# Fitting an antibody Fv to the charged helices of an XRE family regulator

A surface rich in lysine, arginine and glutamate is well served by water, so a binder must compensate for the polar groups it buries while covering the nonpolar patches between them. That was the problem at this site on a DNA-binding XRE family transcriptional regulator from Bacteroidota.

Target sequence: MQKERYDTFLKTVGNNVRSIRIEKGLTMEALANEAEIEYRQLGRIERGEVNTTIVSLLKIANVLEVNVSTFLLS

Starting Fv: VH: QVQLVQSGAEVKKPGSSVKVSCKASGYTFTSLVISWVRQAPGQGLEYLGYIQVKFGIINYNDKFKGRVTITADKSTSTAYMELSSLRSEDTAVYYCARGFLTIDGDRLSVWGQGTMVTVSS VL: DVVMTQSPLSLPVTLGQPASISCRSSQSLLFNGIPPLFYWFQQRPGQSPRRLIYKVSNRDSGVPDRFSGSGSGTDFTLKISRVEAEDVGVYYCMQLLEGSVTFGQGTKLEIK

Backbone model:
Amino acid sequence: MQKERYDTFLKTVGNNVRSIRIEKGLTMEALANEAEIEYRQLGRIERGEVNTTIVSLLKIANVLEVNVSTFLLS
Amino acid sequence: QVQLVQSGAEVKKPGSSVKVSCKASGYTFTSLVISWVRQAPGQGLEYLGYIQVKFGIINYNDKFKGRVTITADKSTSTAYMELSSLRSEDTAVYYCARGFLTIDGDRLSVWGQGTMVTVSS
Amino acid sequence: DVVMTQSPLSLPVTLGQPASISCRSSQSLLFNGIPPLFYWFQQRPGQSPRRLIYKVSNRDSGVPDRFSGSGSGTDFTLKISRVEAEDVGVYYCMQLLEGSVTFGQGTKLEIK
């Protein structure tokens, strides 16, 4: 239902964050520190386990040097 | 546009070290991930490690534990790979590359021309 | 450690015929059920490797549409719909899990 579609979207966003982080050669620890996001929260974001804020995604995108919209694409 | 130019071929004796350079041009060096891959004659590709230049994050293949050192010099836009305690099985072409770990925004995989390192007694 | 196993290791093909190369990982490469960072490279004789396919199925710029990639989990396939003379070379799969970069052994494609 509607919740299942939202969970799928959150997993897509999380996978994009994780994939780009790995391709950019950053550890979760380095990204969390540089983006000023708690390490465990970054983990939840990457696994799609949290409905994170747009600002959190912007902080991550700035560190990774990508447009935040890149995280929203499938 | 982006180019990776490597240092020239080297002949080394067992037990010595070799340091291969990889000069990047046509792009902002601190935005790069420079990876190192080798290929023994007639053999496949073998990953050595990478450096994320901006943050100085380095990843090594555990197979080479303690023998590989990867560095970067931002002032010359040059990455280096040093392999110590050389053996005959380290004879290979050594490549630097960017973009083989690329993201959607990096449209080109760029490899250096390769550096032949021969280890012989 | 993730081991990437290619088959066949040698692939003689008649010009104009299809070719198929398999790559199997020793563990699932999935993250949240979404295909991970998996790549195909081509190395023509005497040249540096060239990336063909990124993220399982996406062709790199300038790669002909006769090349296609597919797969999920542990099993991945590179297909060439009609082999041309310029396709001769060695093909490598590669995976990128966190902290790990692994190539397959290579598949040598030859025209017979």

All structures and effects on binding were computed with a model, not measured. Numbering is sequential along each chain, and antibody residues are labelled VH or VL.

At the start, CDR-H2 lay over the target's G25 and L26 loop, while CDR-L1 and CDR-L3 faced the helix leading into it. Each candidate was made from the reference, the best design so far, and compared with it.

## The VL loops along the target helix

The first candidate combined F to Y at VL position 31 with E to D at VL position 98. Predicted affinity fell sharply. VL F31 had rested against target N15, R18, E46 and R47, and VL E98 had formed a salt bridge with target R21. An added hydroxyl may have crowded the ring's site, or the shorter acid may have fallen short, but the candidate could not be placed reliably enough to tell.

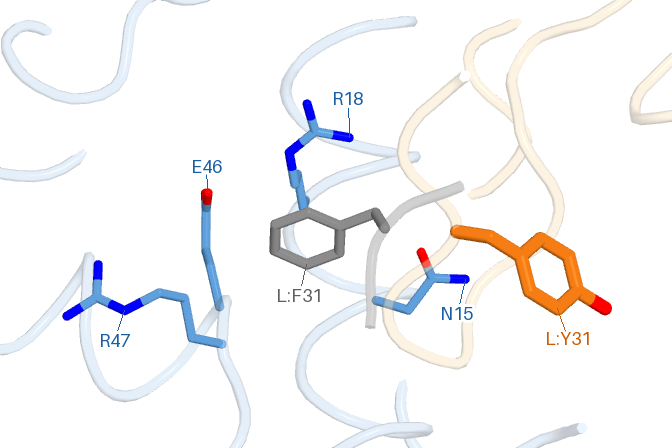
F to Y at VL position 31, overlaid on the earlier pose, with the old side chain gray, the new one orange and target N15, R18, E46 and R47 blue. Only one of the repeated predictions is pictured each time, with dashes for its possible hydrogen bonds; the text follows the consensus of the predictions, so the two can differ.

With Q to S at VH position 52 and N to M at VL position 32, predicted binding was reduced. VH Q52 had hydrogen-bonded to the backbone of target K24 and touched G25 and L26, while VL N32 had lain against target K11 and R47. The new pose was uncertain. Serine may have lacked reach, and methionine may have suited its charged neighbours poorly.

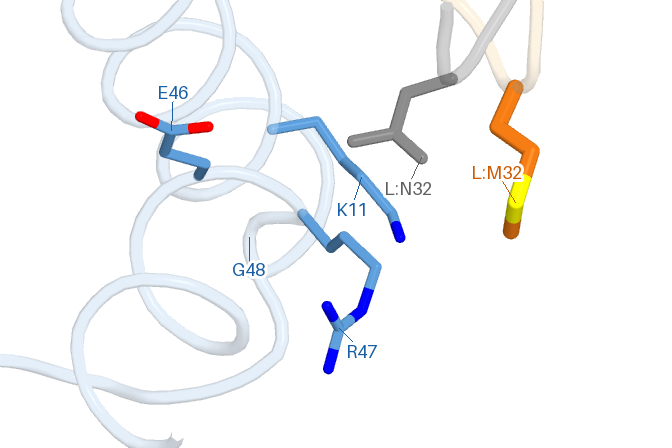
N to M at VL position 32, with target K11, E46, R47 and G48.

A single substitution, I to T at VL position 34, was predicted to destabilize the complex greatly. The isoleucine had leaned on target N15. Threonine kept the branching next to the backbone but added a hydroxyl, which may have been costly to bury. No dependable structure emerged to confirm this.

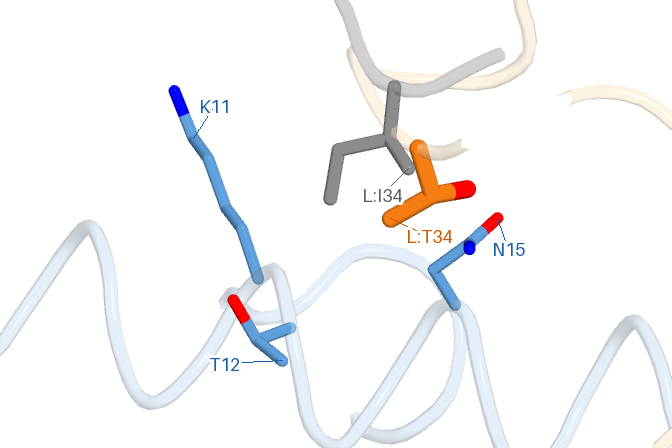
I to T at VL position 34, overlaid on the earlier pose beside target K11, T12 and N15.

Next came K to Y at VL position 55 and E to N at VL position 98, and computed binding went down steeply. VL K55 had only grazed target E23, whereas VL E98 had paired with target R21. The pose was unresolved, but each substitution removed a charge complementary to the target, a plausible cost.

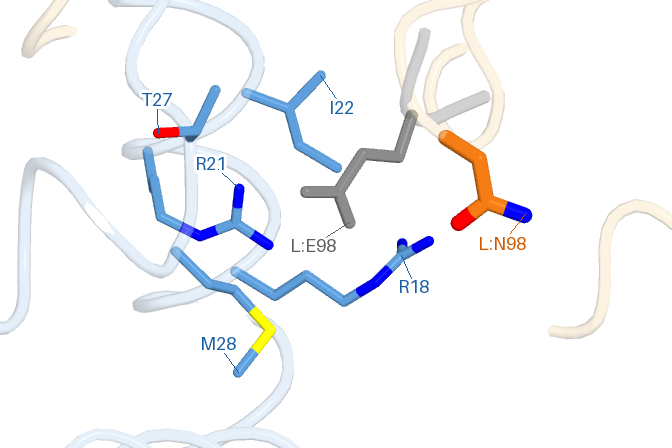
E to N at VL position 98, overlaid on the earlier pose with target R18, R21, I22, T27 and M28.

For I to G at VL position 34, predicted affinity was higher, and this candidate became the reference. Glycine hardly reached target N15, and VL F31 also lost its contact with that residue, so added contacts did not explain the gain. Unlike isoleucine and threonine, glycine has no side chain to restrict the backbone, and it may have let CDR-L1 settle with less strain.

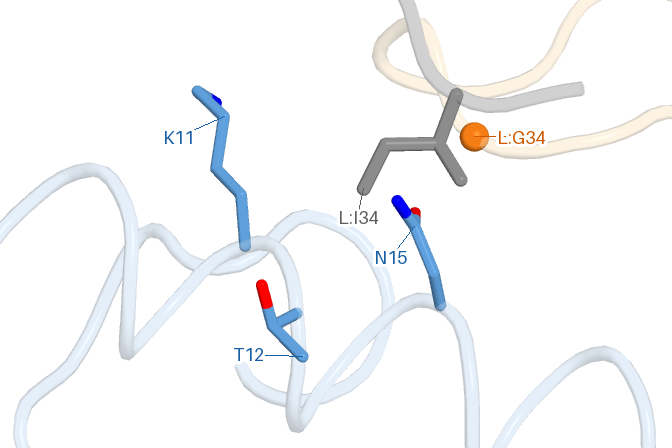
I to G at VL position 34, with target K11, T12 and N15.

Changing L to F at VL position 37 left predicted affinity much lower. The leucine had fitted against target S19, I22 and E23, and the model found no convincing arrangement with phenylalanine. The larger, rigid ring probably needed more room than the helix allowed.

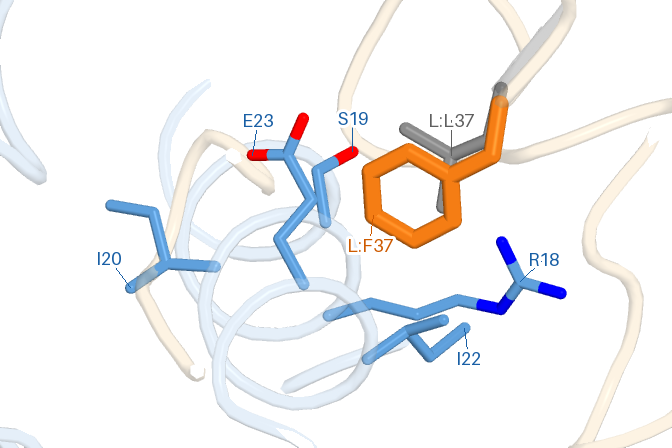
L to F at VL position 37, overlaid on the earlier pose with target R18, S19, I20, I22 and E23.

## CDR-H3 and the end of the helix

The next candidate carried F to L at VH position 100 and I to V at VH position 103. Predicted binding was improved, and both were kept. Neither residue at VH position 100 made a lasting target contact, and valine gave up the isoleucine's contact with target T70. The contacts offered no explanation, though smaller side chains may have eased the loop's own packing.

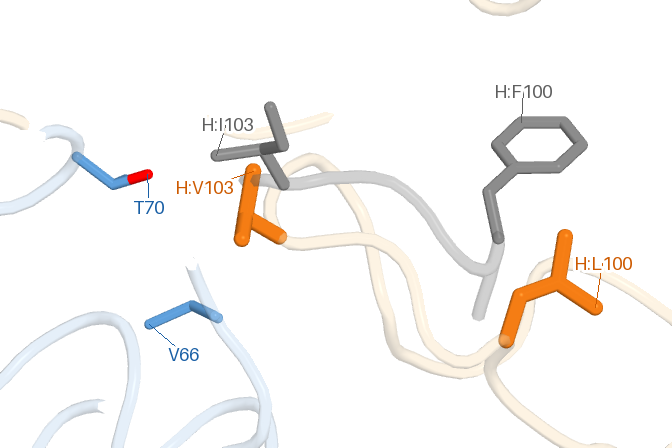
I to V at VH position 103 and F to L at VH position 100, with target V66 and T70.

When V to L at VH position 33 was paired with E to N at VL position 98, predicted affinity fell a long way. VH V33 had sat against target K24. In this reference, VL E98 bridged target R18 and R21, despite the like charge of target E46 nearby. Lost charge pairing or crowding by leucine could have been responsible, as the new contacts could not be determined.

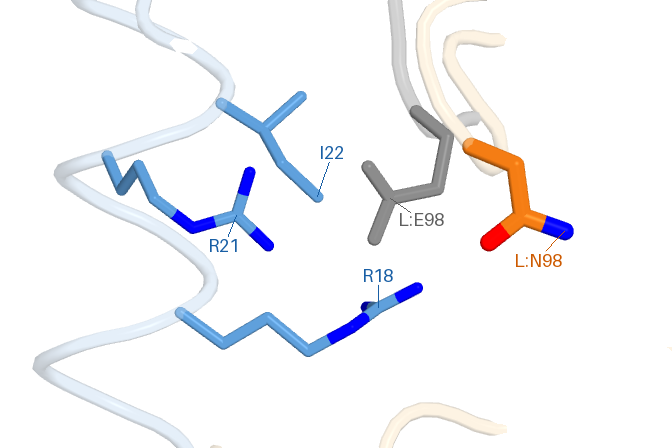
E to N at VL position 98, overlaid on the earlier pose with target R18, R21 and I22.

Together, V to T at VH position 103 and L to F at both VL positions 37 and 96 were predicted to destabilize the complex severely. VH V103 had no persistent contact, but both leucines had covered target I22 and E23, with VL L37 also reaching S19. No reliable pose resulted. Phenylalanine at VL position 37 had already been unfavorable alone, so little could be inferred about the other substitutions.

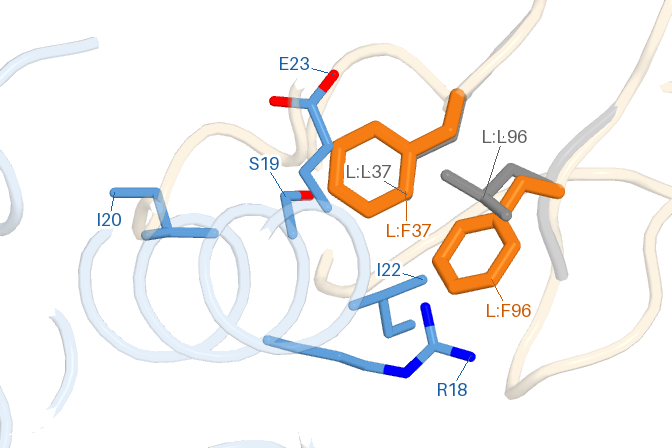
L to F at VL positions 37 and 96, overlaid on the earlier pose with target R18, S19, I20, I22 and E23.

With Q to N at VH position 52 and L to F at VH position 101, computed binding went up, giving a new reference. By this stage the glutamine merely rested on target G25 and L26, and asparagine restored the hydrogen bond to the backbone of target K24. The leucine had skimmed K24, whereas phenylalanine lay against target E23.

Either gain, or both, may have outweighed the hydrogen bonds lost from VH S31 to target E65, and from VH Y50 and VH R107 to the backbones of target G25 and I22, respectively.

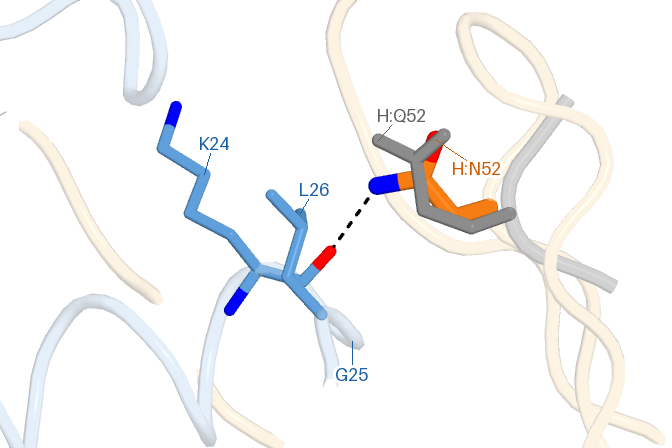
Q to N at VH position 52, with target K24, G25 and L26.

## CDR-H2 and the target loop

After I to T at VH position 58, predicted binding was essentially unchanged, and the reference was retained. Neither side chain engaged the target consistently, which probably explained the tolerance. A hydrogen bond from the VL N32 backbone to target N15 disappeared without evident cost.

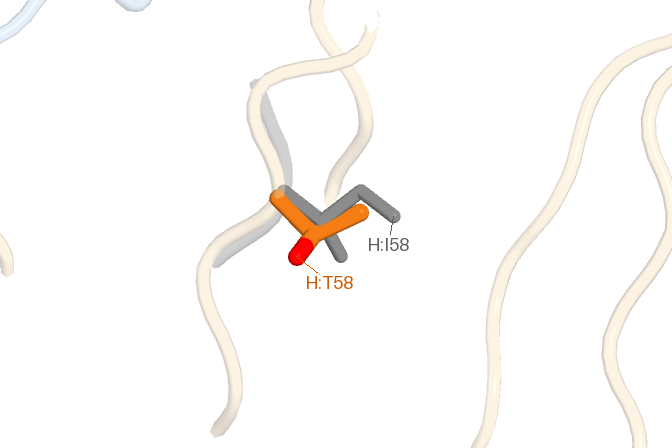
I to T at VH position 58, with no target residue near enough to draw.

Another candidate joined Y to V at VH position 50 with K to S at VL position 55. Its predicted affinity was far lower. The tyrosine had covered target G25, and the lysine by now formed a salt bridge with target E23. Neither replacement held a contact, presumably for lack of reach.

Elsewhere, losses included VH I57 against target L26 and VL L37 against target E23. New contacts from VH S31 to target K24, and from VH T102 and VH R107 to target E23, apparently did not compensate.

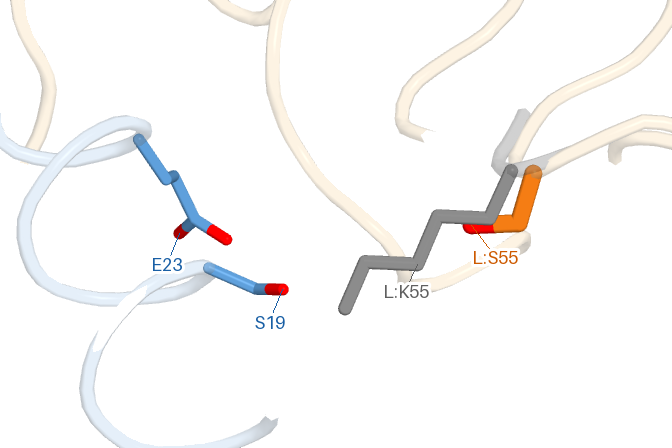
K to S at VL position 55, with target S19 and E23.

Substituting S to Q at VH position 31 and F to A at VH position 55 greatly reduced predicted binding. The ring had spanned target L26, E34 and V63, while alanine scarcely met L26. Glutamine lost the serine's faint contacts with target K24 and E65. Among other shifts, VH I57 reached target A30 and VH F101 left target E23. Uncovering the largely nonpolar patch seemed the likelier cause, though it was not tested alone.

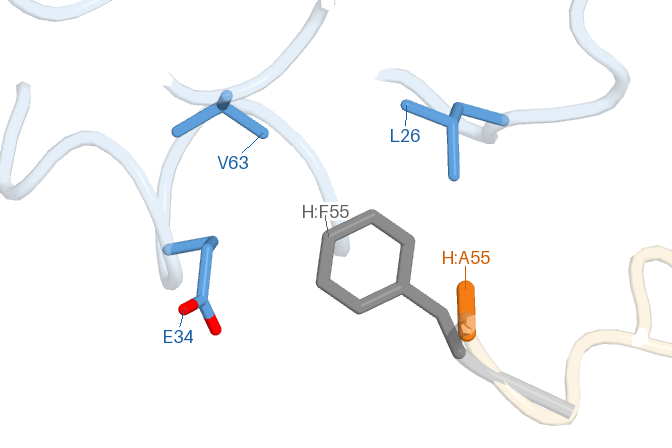
F to A at VH position 55, with target L26, E34 and V63.

## Polar groups around target R21, E23 and K24

With V to E at VH position 103 and E to Q at VL position 98, computed binding went down. The valine had come to rest against target E23, so glutamate put two negative charges close together. Glutamine only brushed target R18, R21 and I22, giving up the salt bridge to R21, and VL N32 lost hydrogen bonds to target N15 and R47. Both added repulsion and lost attraction may have contributed.

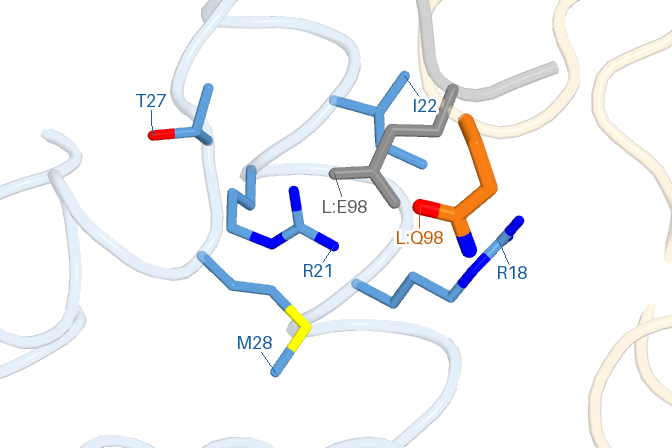
E to Q at VL position 98, with target R18, R21, I22, T27 and M28.

The following candidate brought V to P at VH position 53, T to S at VH position 102 and P to N at VL position 35. Predicted affinity rose, and all three entered the reference. Where threonine had made only glancing contact with target E23, serine hydrogen-bonded to it. VH R107 gained a salt bridge to the same glutamate, VH V103 met target S19, and the VH S31 backbone bonded to target K24.

In exchange, VL L37 withdrew from target S19 and E23, and VL N32 lost its bond to target N15. Better partners for E23 plausibly drove the gain, although the proline substitutions, neither in steady contact with the target, could have reshaped their loops.

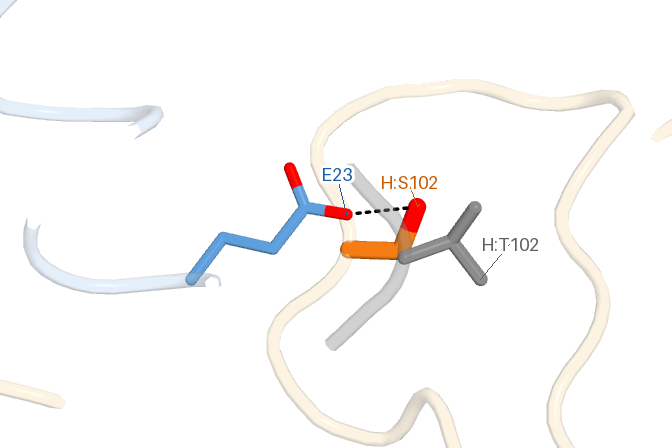
T to S at VH position 102, with target E23.

A candidate with N to R at VH position 52, F to D at VL position 31 and S to T at VL position 100 had much lower predicted affinity. VH N52 had bonded to the backbone of target K24, VL F31 had lain along target R18, and VL S100 had no regular partner. With no trustworthy pose, a bulky cation near K24 and the missing aromatic ring remained only possible causes.

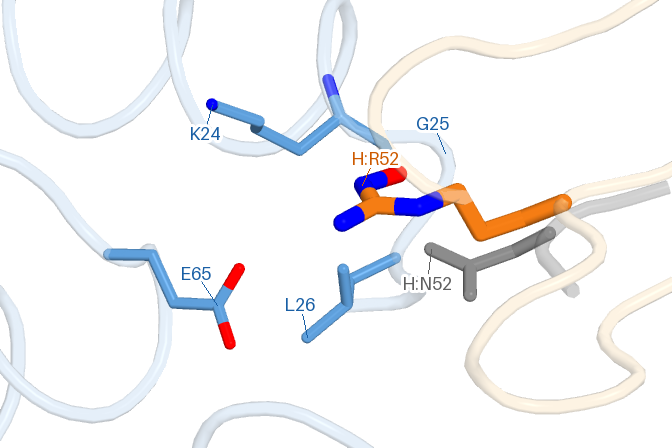
N to R at VH position 52, with target K24, G25, L26 and E65.

## The interface as a whole

The best design was the reference that introduced VH S102, and its predicted affinity was far higher than that of the starting Fv. It carried N52, P53, L100, F101, S102 and V103 in VH, with G34 and N35 in VL, and its interface was modelled with confidence.

Final Fv: VH: QVQLVQSGAEVKKPGSSVKVSCKASGYTFTSLVISWVRQAPGQGLEYLGYINPKFGIINYNDKFKGRVTITADKSTSTAYMELSSLRSEDTAVYYCARGLFSVDGDRLSVWGQGTMVTVSS VL: DVVMTQSPLSLPVTLGQPASISCRSSQSLLFNGGNPLFYWFQQRPGQSPRRLIYKVSNRDSGVPDRFSGSGSGTDFTLKISRVEAEDVGVYYCMQLLEGSVTFGQGTKLEIK

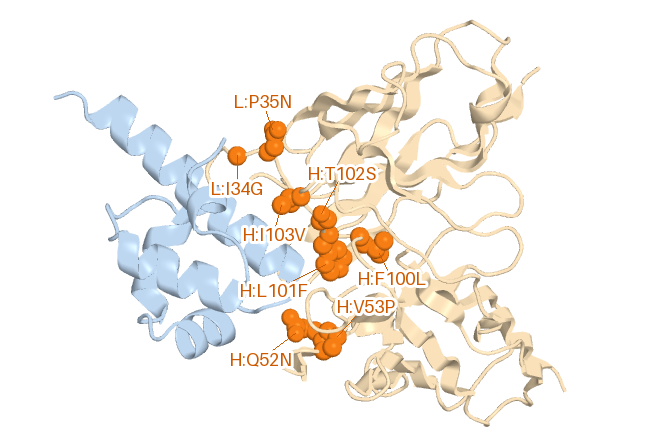
The final complex, with the target pale blue, the Fv pale orange and side chains that differ from the start as orange spheres.

Around the target loop, the predictions favored aromatic cover from VH Y50 and VH F55, with a short amide at VH position 52 bonding to the backbone of target K24. Along the helix, they favored surrounding target E23 with a ring, a small hydroxyl and a cation, supplied by VH F101, S102 and R107. The preferred designs also kept VL L37 and L96 on target I22, VL F31 on target R18, and VL E98 paired with target R21. Every candidate that replaced this glutamate fared worse, though always alongside another substitution.

Single substitutions gave the firmest advice: the predictions favored glycine over isoleucine or threonine at VL position 34, and leucine over phenylalanine at VL position 37. More tentatively, they argued against shrinking the CDR-H2 aromatics, removing complementary charges or placing an acid beside target E23.